Student: How does a nanobody grip a site that mixes greasy side chains with polar groups, which give up their water when covered? The target is a bacterial YCII-related domain-containing protein.

Target sequence: MSDVTHYLYKIQPSRPEMLTHGPTPKEAEIVSQHFAYLKQLTEQGVVILAGRTLNTDESSFGIVILQADSETTARQVMNHDPAVKHEVMHAELFPYRIALMAQNDGP

Starting nanobody: QVQLQESGGGLVEAGGSLRLSCLGSGLISSIYAMGWFRQAPGKEREFVASINWYDDTTNYADSVKGRFTISRDNAKNTVYLQMSSLKPEDTAVYYCAGAREMFLTVWGQGTQVTVSS

Predicted complex (target, then binder):
């Protein structure tokens, strides 16, 4: 039992061709729901950062960094992600420490 | 927002050529790969070709290799699909697509290509 307050989940397409050859119509629909889910959580302050690498080979991945008061809660957030729930993407959860973060004034 | 607009579709005889264009507008900097898909009546949308914005890697469906070429013009925010040796089986609505953040895909509205025999 540690005082971990942040978690990271790493996410990758279950079908690598989604990145090189594009999504199926079903995948595209679920990925749209996935983005909406993360956007809502970011607006609520639950998600701190979400992004992905720009390469399209099999090593490509995305990350979601979130705040949660327990691993159980963090895992629920990850498992409710539509991309994970519908197995369009697979994900791994890690306890995480934000060591440094730049301050950005934006445009 | 990113918006994609296809052009260049039309009617062409078998064996002919056609060049499709996809013009991007809006937050184009969020696009890191673009591609072409097509959908024939009663069939699911299928991949045709893609080009990665980051390293110019290209990919093609087996059915179009050697006949279609994808390219881009960064100055015009435009991706092209040069189609040659067209067959009636290539008849479809052709969609431009762009890869965006968190695995999103943005789609154009499509342009009809009809290849007569």
């Amino acid at each position: 039992m540690s005082d971990v307050t942040h978690y990271l989940y790493k996410i990758q397409p279950s079908r690598p061709e989604m990145l090189t050859h594009g999504p199926t119509p079903k995948e595209a629909e679920i990925v749209s729901q996935h983005f909406a889910y993360l956007k809502q959580l970011t607006e609520q302050g639950v998600v701190i950062l979400a992004g992905r690498t720009l390469n399209t080979d099999e090593s490509s991945f995305g990350i979601v960094i979130l705040q949660a008061d327990s691993e159980t809660t963090a895992r629920q957030v990850m498992n409710h992600d539509p991309a994970v729930k519908h197995e369009v993407m697979h994900a791994e959860l890690f306890p995480y420490r934000i060591a440094l973060m730049a301050q950005n004034d934006g445009p | 927002q990113v918006q994609l607009q296809e052009s260049g579709g039309g009617l062409v005889e078998a064996g002919g050529s056609l060049r499709l264009s996809c013009l991007g507008s809006g937050l184009i900097s969020s696009i890191y790969a673009m591609g072409w898909f097509r959908q024939a009546p009663g069939k699911e949308r299928e991949f045709v070709a893609s080009i990665n914005w980051y390293d110019d890697t290209t990919n093609y469906a087996d059915s179009v290799k050697g006949r279609f070429t994808i390219s881009r013009d960064n100055a015009k925010n435009t991706v092209y699909l040069q189609m040659s040796s067209l067959k009636p089986e290539d008849t479809a609505v052709y969609y431009c697509a762009g890869a965006r953040e968190m695995f999103l895909t943005v789609w154009g509205q499509g342009t009809q290509v009809t290849v007569s025999s």

Tutor: Burying nonpolar surface generally helps, while buried polar groups need new partners, and everything must fit. Here that challenge spans helices, strands and loops. The structures and their effects on binding are all computational predictions, not measurements. Numbering runs sequentially along each chain, without an antibody scheme. Each trial is compared with the baseline, the best design so far.

Student: What does L104A do in the binder's CDR3 loop?

Tutor: Predicted affinity is essentially unchanged, so the baseline stays. The leucine rests against target V31, S32 and F35, which suggests that this packing is dispensable. Alanine's own contacts are uncertain, because the variant has no reliable pose.

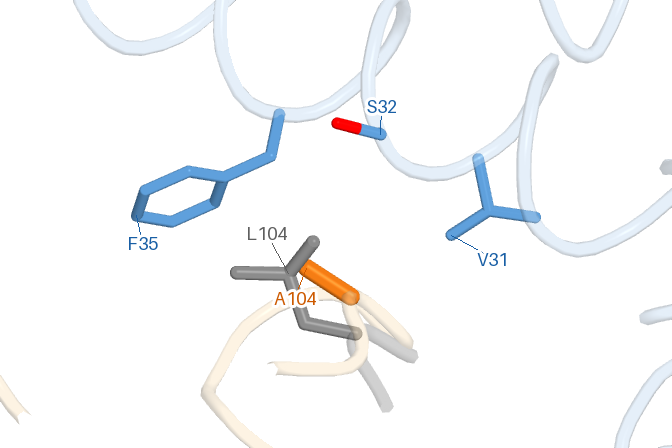
L104A beside target V31, S32 and F35, with the old side chain gray, the new one orange and target residues blue. In every panel, a dashed line is a polar contact in that particular model; the description keeps to bonds found in a majority of the models.

Student: And E101G, in the same loop?

Tutor: It is expected to reduce affinity and is dropped. The glutamate lies against target F35. Glycine removes that side chain and may loosen the loop, but the variant's placement is too uncertain to establish a cause.

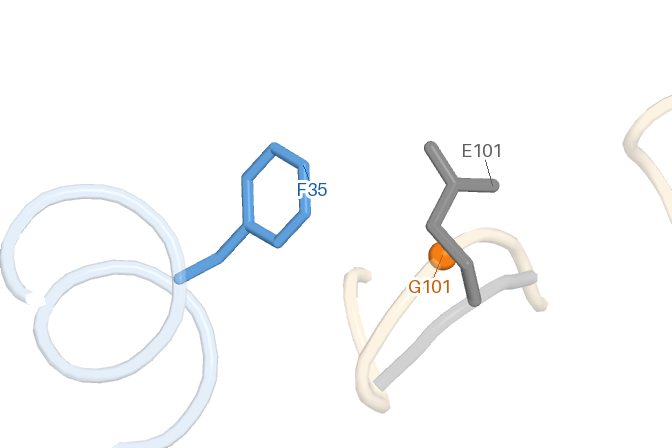
E101G with target F35.

Student: What about its neighbour, M102L?

Tutor: Predicted binding holds about level, and methionine stays. Both side chains touch target F35, L38, A50 and G51, although leucine loses the packing and backbone hydrogen bond with target H34. This largely nonpolar patch seems to accept either greasy shape.

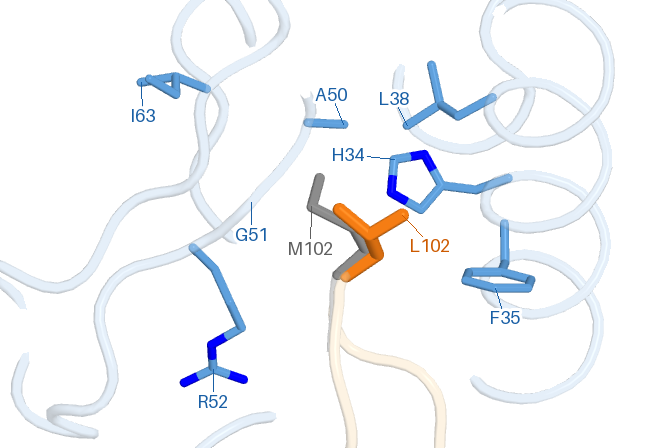
M102L among target H34, F35, L38, A50 and G51.

Student: What happens with E101G+F103Y?

Tutor: The pair is predicted to boost binding greatly and becomes the baseline. Like the phenylalanine, binder Y103 contacts target M18, L19, R52 and M89, but it trades target P13 for I11 and hydrogen-bonds to the target G62 backbone. Binder G101 only grazes target F35 and R52. Binder M102 gains target I11 and G62, while binder N52 loses its bond to target T56 and binder T105 eases away from target P23. Since glycine alone was unfavorable, tyrosine probably matters, though the two may cooperate.

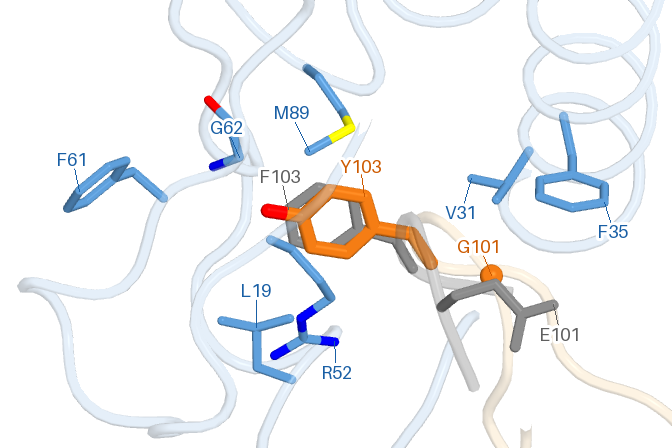
E101G+F103Y with target L19, V31, F35, R52, G62 and M89.

Student: How does T105L fare, further along CDR3?

Tutor: Predicted affinity is higher, so it is carried forward. Threonine hardly reaches target P23, whereas leucine settles against it, and a longer hydrocarbon side chain plausibly suits proline's nonpolar ring. Binder Y54 also gains contact with target N55, while binder M102 gives up target I11 and G62.

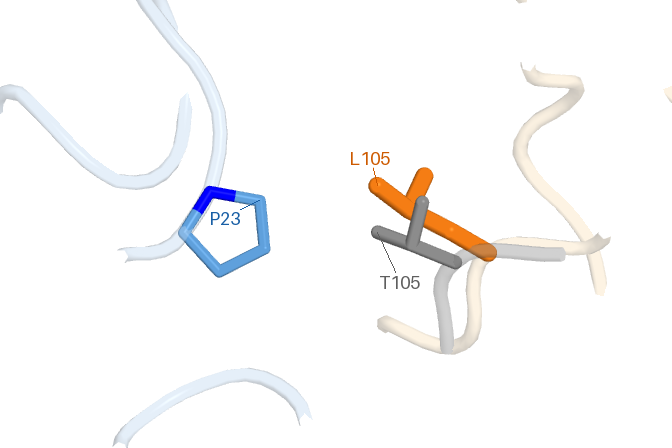
T105L with target P23.

Student: Suppose G101E puts the glutamate back?

Tutor: That is predicted to diminish binding, so glycine stays. Glutamate regains its contact with target F35, yet the design fares worse. Having lost out in the starting design, glycine now wins, so its value seems to depend on the surrounding loop. Perhaps its flexibility helps accommodate binder Y103; the contacts don't settle this.

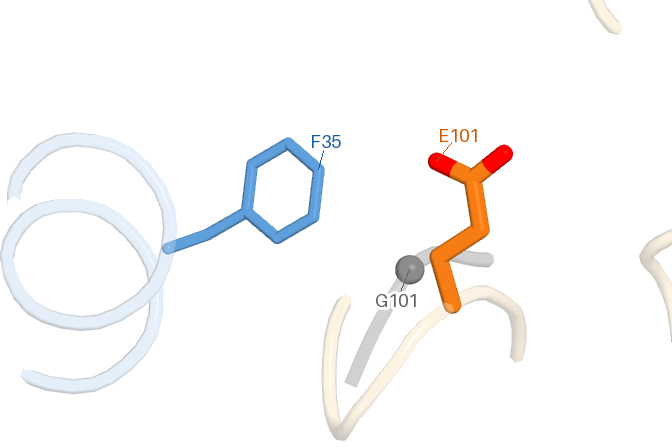
G101E beside target F35.

Student: What comes of R100Y, also in CDR3?

Tutor: It is expected to enhance affinity and joins the baseline. Arginine only brushes target F35, while tyrosine packs against it. An aromatic ring is probably a better partner for that phenylalanine than a flexible, charged chain. In the binder's framework, F37 also picks up contact with target G22.

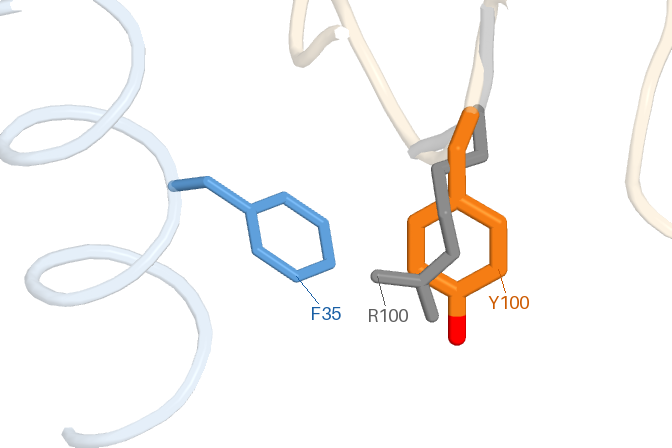
R100Y with target F35.

Student: How about N59Y+Y103W, spanning CDR2 and CDR3?

Tutor: Together they give lower predicted affinity, and neither is kept. Binder Y59 still touches target T20 and H21, but swaps asparagine's hydrogen bond to the T20 backbone for one to target T56. Binder W103 gains target H34, while losing target L19 and the bond to the target G62 backbone. Both positions give up a backbone partner, so either could be responsible.

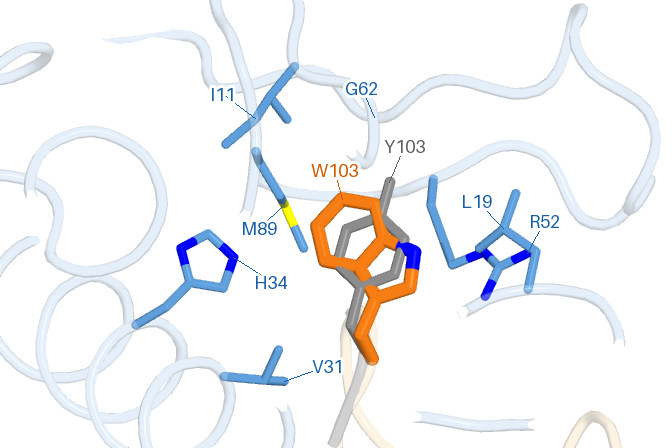
Y103W, from the pair, among target I11, L19, V31, H34, R52, G62 and M89.

Student: And Y103W alone?

Tutor: This too is expected to reduce affinity, leaving tyrosine in place. Tryptophan again covers much of the same surface but loses target L19 and the G62 hydrogen bond, and binder E44 parts from target P25. The larger ring apparently cannot make up for tyrosine's fit and hydroxyl. What N59Y does alone remains unknown.

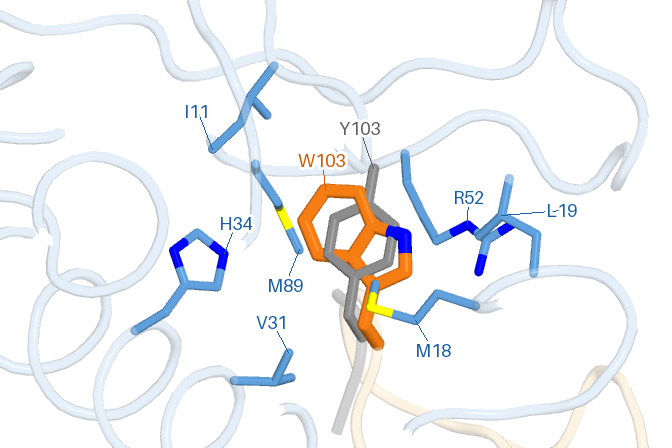
Y103W among target I11, M18, L19, V31, H34, R52 and M89.

Student: What does W53F do in CDR2?

Tutor: It leaves predicted affinity about where it was, and the baseline stands. Neither ring makes lasting contact with the target, which probably explains the indifference. Belonging to a binding loop does not guarantee a role at the interface.

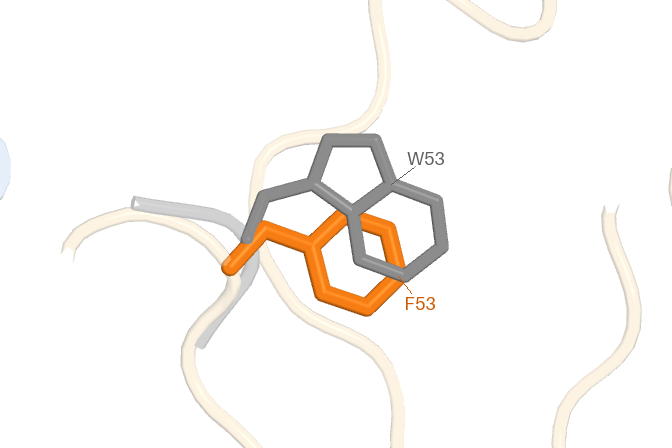
W53F, with no target residue close enough to draw.

Student: Back in CDR3, what about M102K?

Tutor: Lysine is predicted to diminish binding sharply and is discarded. Methionine nestles against target L38, A50 and G51. Lysine is similarly long and flexible, but burying its charge there would likely be costly, which fits with uncharged leucine being tolerated. That remains an inference, as the lysine variant has no dependable pose.

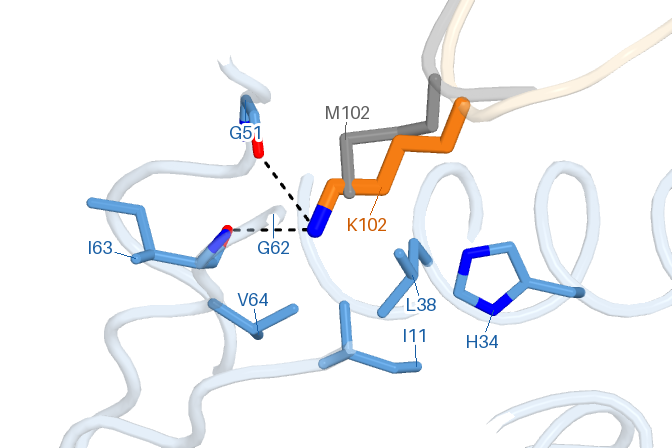
M102K near target I11, H34, L38, G51, G62 and I63.

Student: What follows from G101F+L105T?

Tutor: Predicted affinity is far lower, so both are dropped. Binder F101 reaches target F35, T105 still touches target P23, and L104 gains target V31. However, binder N59 loses its packing and backbone hydrogen bond with target T20, and binder E44 leaves target P25. A bulky ring may displace the nanobody, but the pair also undoes a favorable leucine, so the blame cannot be divided.

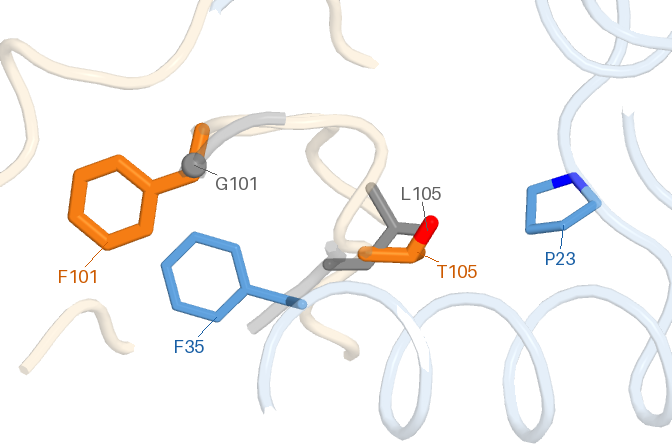
G101F+L105T with target P23 and F35.

Student: What about serine at binder position 104, L104S?

Tutor: It is predicted to boost binding and enters the baseline. Leucine's packing against target S32 and F35 gives way to a hydrogen bond with the target V31 backbone, and binder M102 gains contact with target F35. Alanine made little difference in the starting design, so the hydroxyl probably contributes something that mere shortening does not.

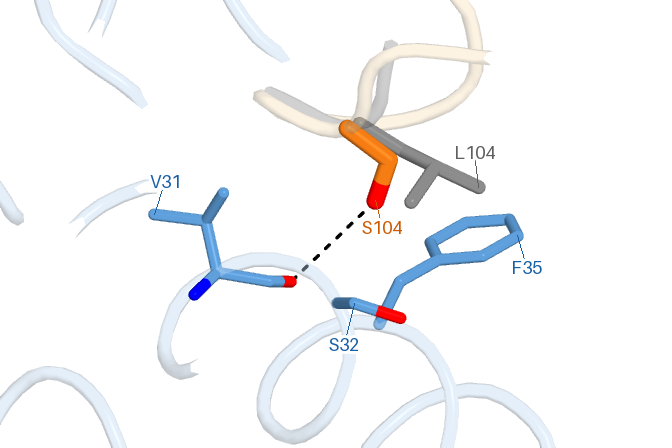
L104S beside target V31, S32 and F35.

Student: How does N52Y+L105F turn out?

Tutor: The combination is expected to reduce affinity and is set aside. In CDR2, binder N52 bonds to the target L54 backbone; tyrosine bonds to the target L19 backbone instead and leans on target T56. Binder F105 touches target P23, as leucine does. The rings may fit less comfortably, but the contacts give no clear explanation and neither substitution is isolated.

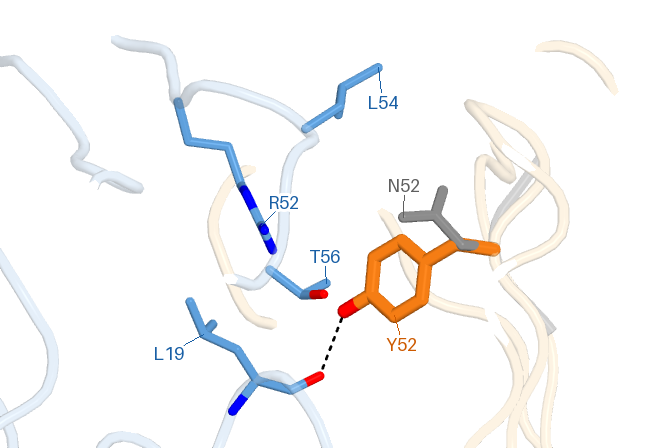
N52Y, from the pair, with target L19, R52, L54 and T56.

Student: What if Y103F takes away just the hydroxyl?

Tutor: Predicted affinity is much lower, and tyrosine is retained. Phenylalanine keeps target M18, L19, V31, R52 and M89, but loses target I11 and the hydrogen bond to the target G62 backbone. This isolates the hydroxyl's importance: it likely anchors the ring and satisfies a backbone group that the binder covers.

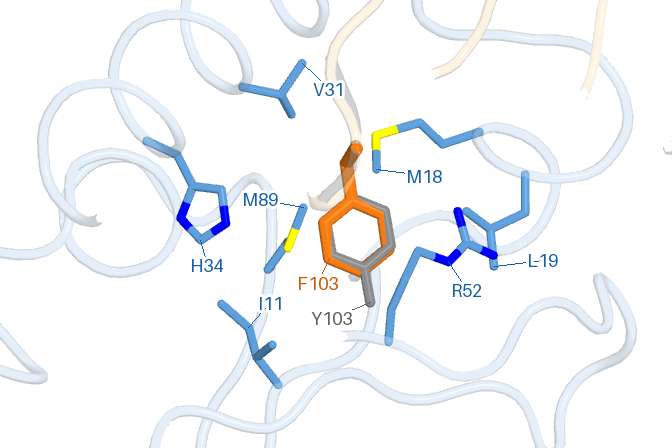
Y103F among target I11, M18, L19, V31, R52 and M89.

Student: And Y32K+G101H, across CDR1 and CDR3?

Tutor: They are predicted to diminish binding greatly, so the baseline holds. Binder Y32 packs against target R52 and L54 and hydrogen-bonds to R52. Lysine keeps only the L54 contact and may be repelled by the arginine. Meanwhile, binder H101 touches target F35 and binder Y100 loses it, as though crowded out. Either change could account for the drop.

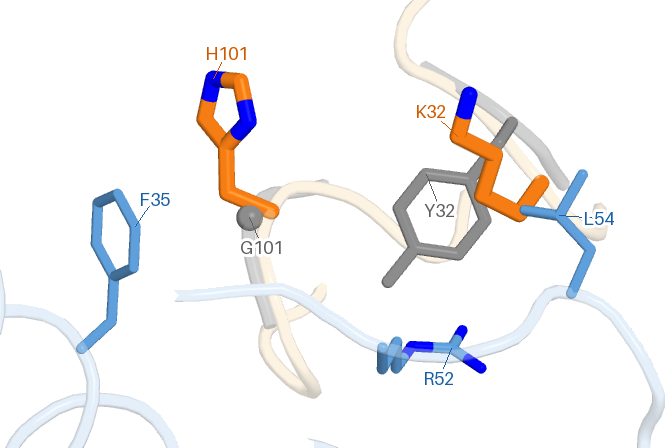
Y32K+G101H with target F35, R52 and L54.

Student: What is the effect of S50T+Y54R in CDR2?

Tutor: Expected affinity falls a long way, and neither is adopted. Binder S50 hydrogen-bonds to the target T20 backbone, whereas threonine scarcely meets that residue, perhaps hindered by its extra methyl group. Binder R54 keeps tyrosine's contact with target L54 but loses target N55. Binder F37 gains target P23, evidently too little to compensate. The separate costs are unknown.

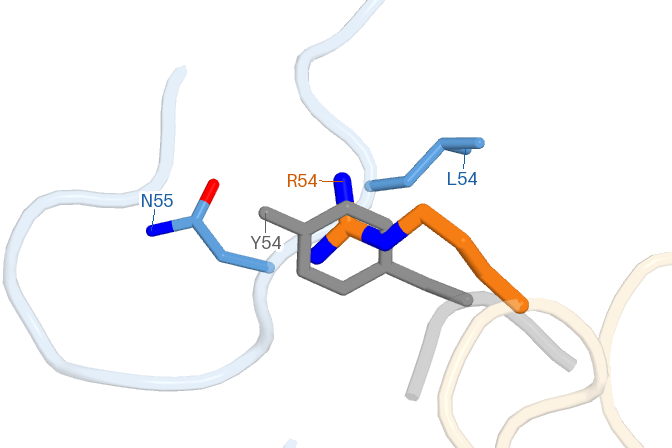
Y54R, from the pair, with target L54 and N55.

Student: What does Y103D do?

Tutor: It is expected to reduce affinity severely and is rejected. Aspartate forms a salt bridge with target R52 but abandons tyrosine's other partners, including the target G62 backbone. Binder M102 also loses target A50 and its backbone hydrogen bond to target R52. A charge pair apparently cannot repay emptying a largely hydrophobic pocket and stripping water from a carboxylate.

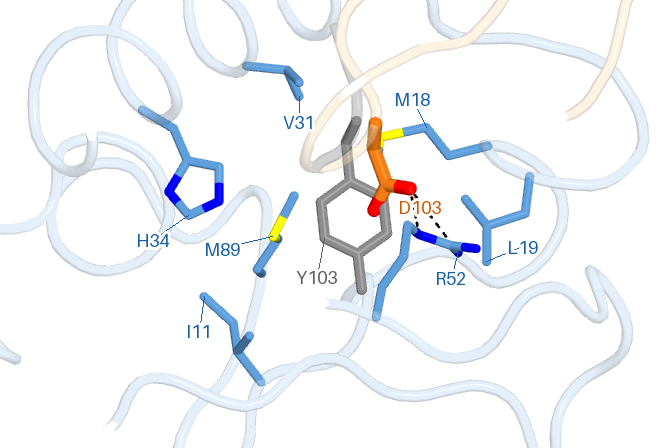
Y103D among target I11, M18, L19, V31, R52 and M89.

Student: Which design comes out best overall?

Tutor: The one carrying R100Y+E101G+F103Y+L104S+T105L, all in CDR3. Its predicted affinity is far higher than the starting nanobody's, and its interface is modelled with confidence.

Final sequence: QVQLQESGGGLVEAGGSLRLSCLGSGLISSIYAMGWFRQAPGKEREFVASINWYDDTTNYADSVKGRFTISRDNAKNTVYLQMSSLKPEDTAVYYCAGAYGMYSLVWGQGTQVTVSS

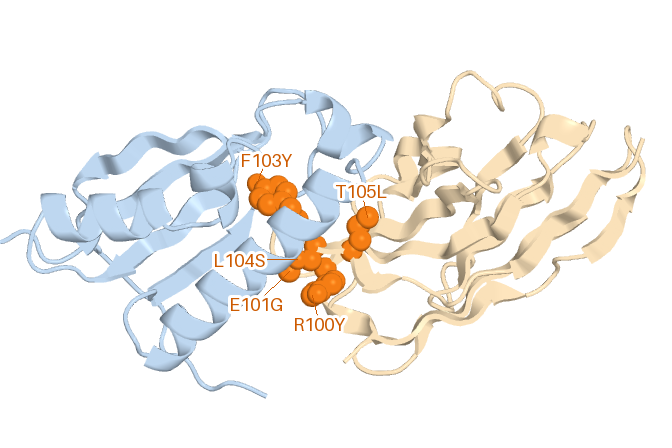
The final complex, with the target pale blue, the binder pale orange and side chains that differ from the start as orange spheres.

Student: So what does this target want from a binder?

Tutor: The predictions favor nonpolar packing combined with hydrogen bonds to the target's backbone. Binder Y103 does both, with its ring among target I11, M18, L19, V31, R52 and M89 and its hydroxyl at target G62. Binder position 102 suits methionine or leucine against target L38, A50 and G51. Around these, the preferences are binder Y100 against target F35, small polar S104 at the target V31 backbone, L105 on target P23, and glycine at 101 in this version of the loop.

Outside CDR3, binder Y32 holds target R52, binder S50 and N59 bond to the target T20 backbone, binder N52 bonds to the target L54 backbone, and binder Y54 covers target L54 and N55. Keeping them is prudent, although they were changed only in pairs. The predictions argue against lysine at binder position 102, against aspartate, tryptophan or phenylalanine at 103, and, less firmly, against filling 101 with a side chain once tyrosine occupies 103.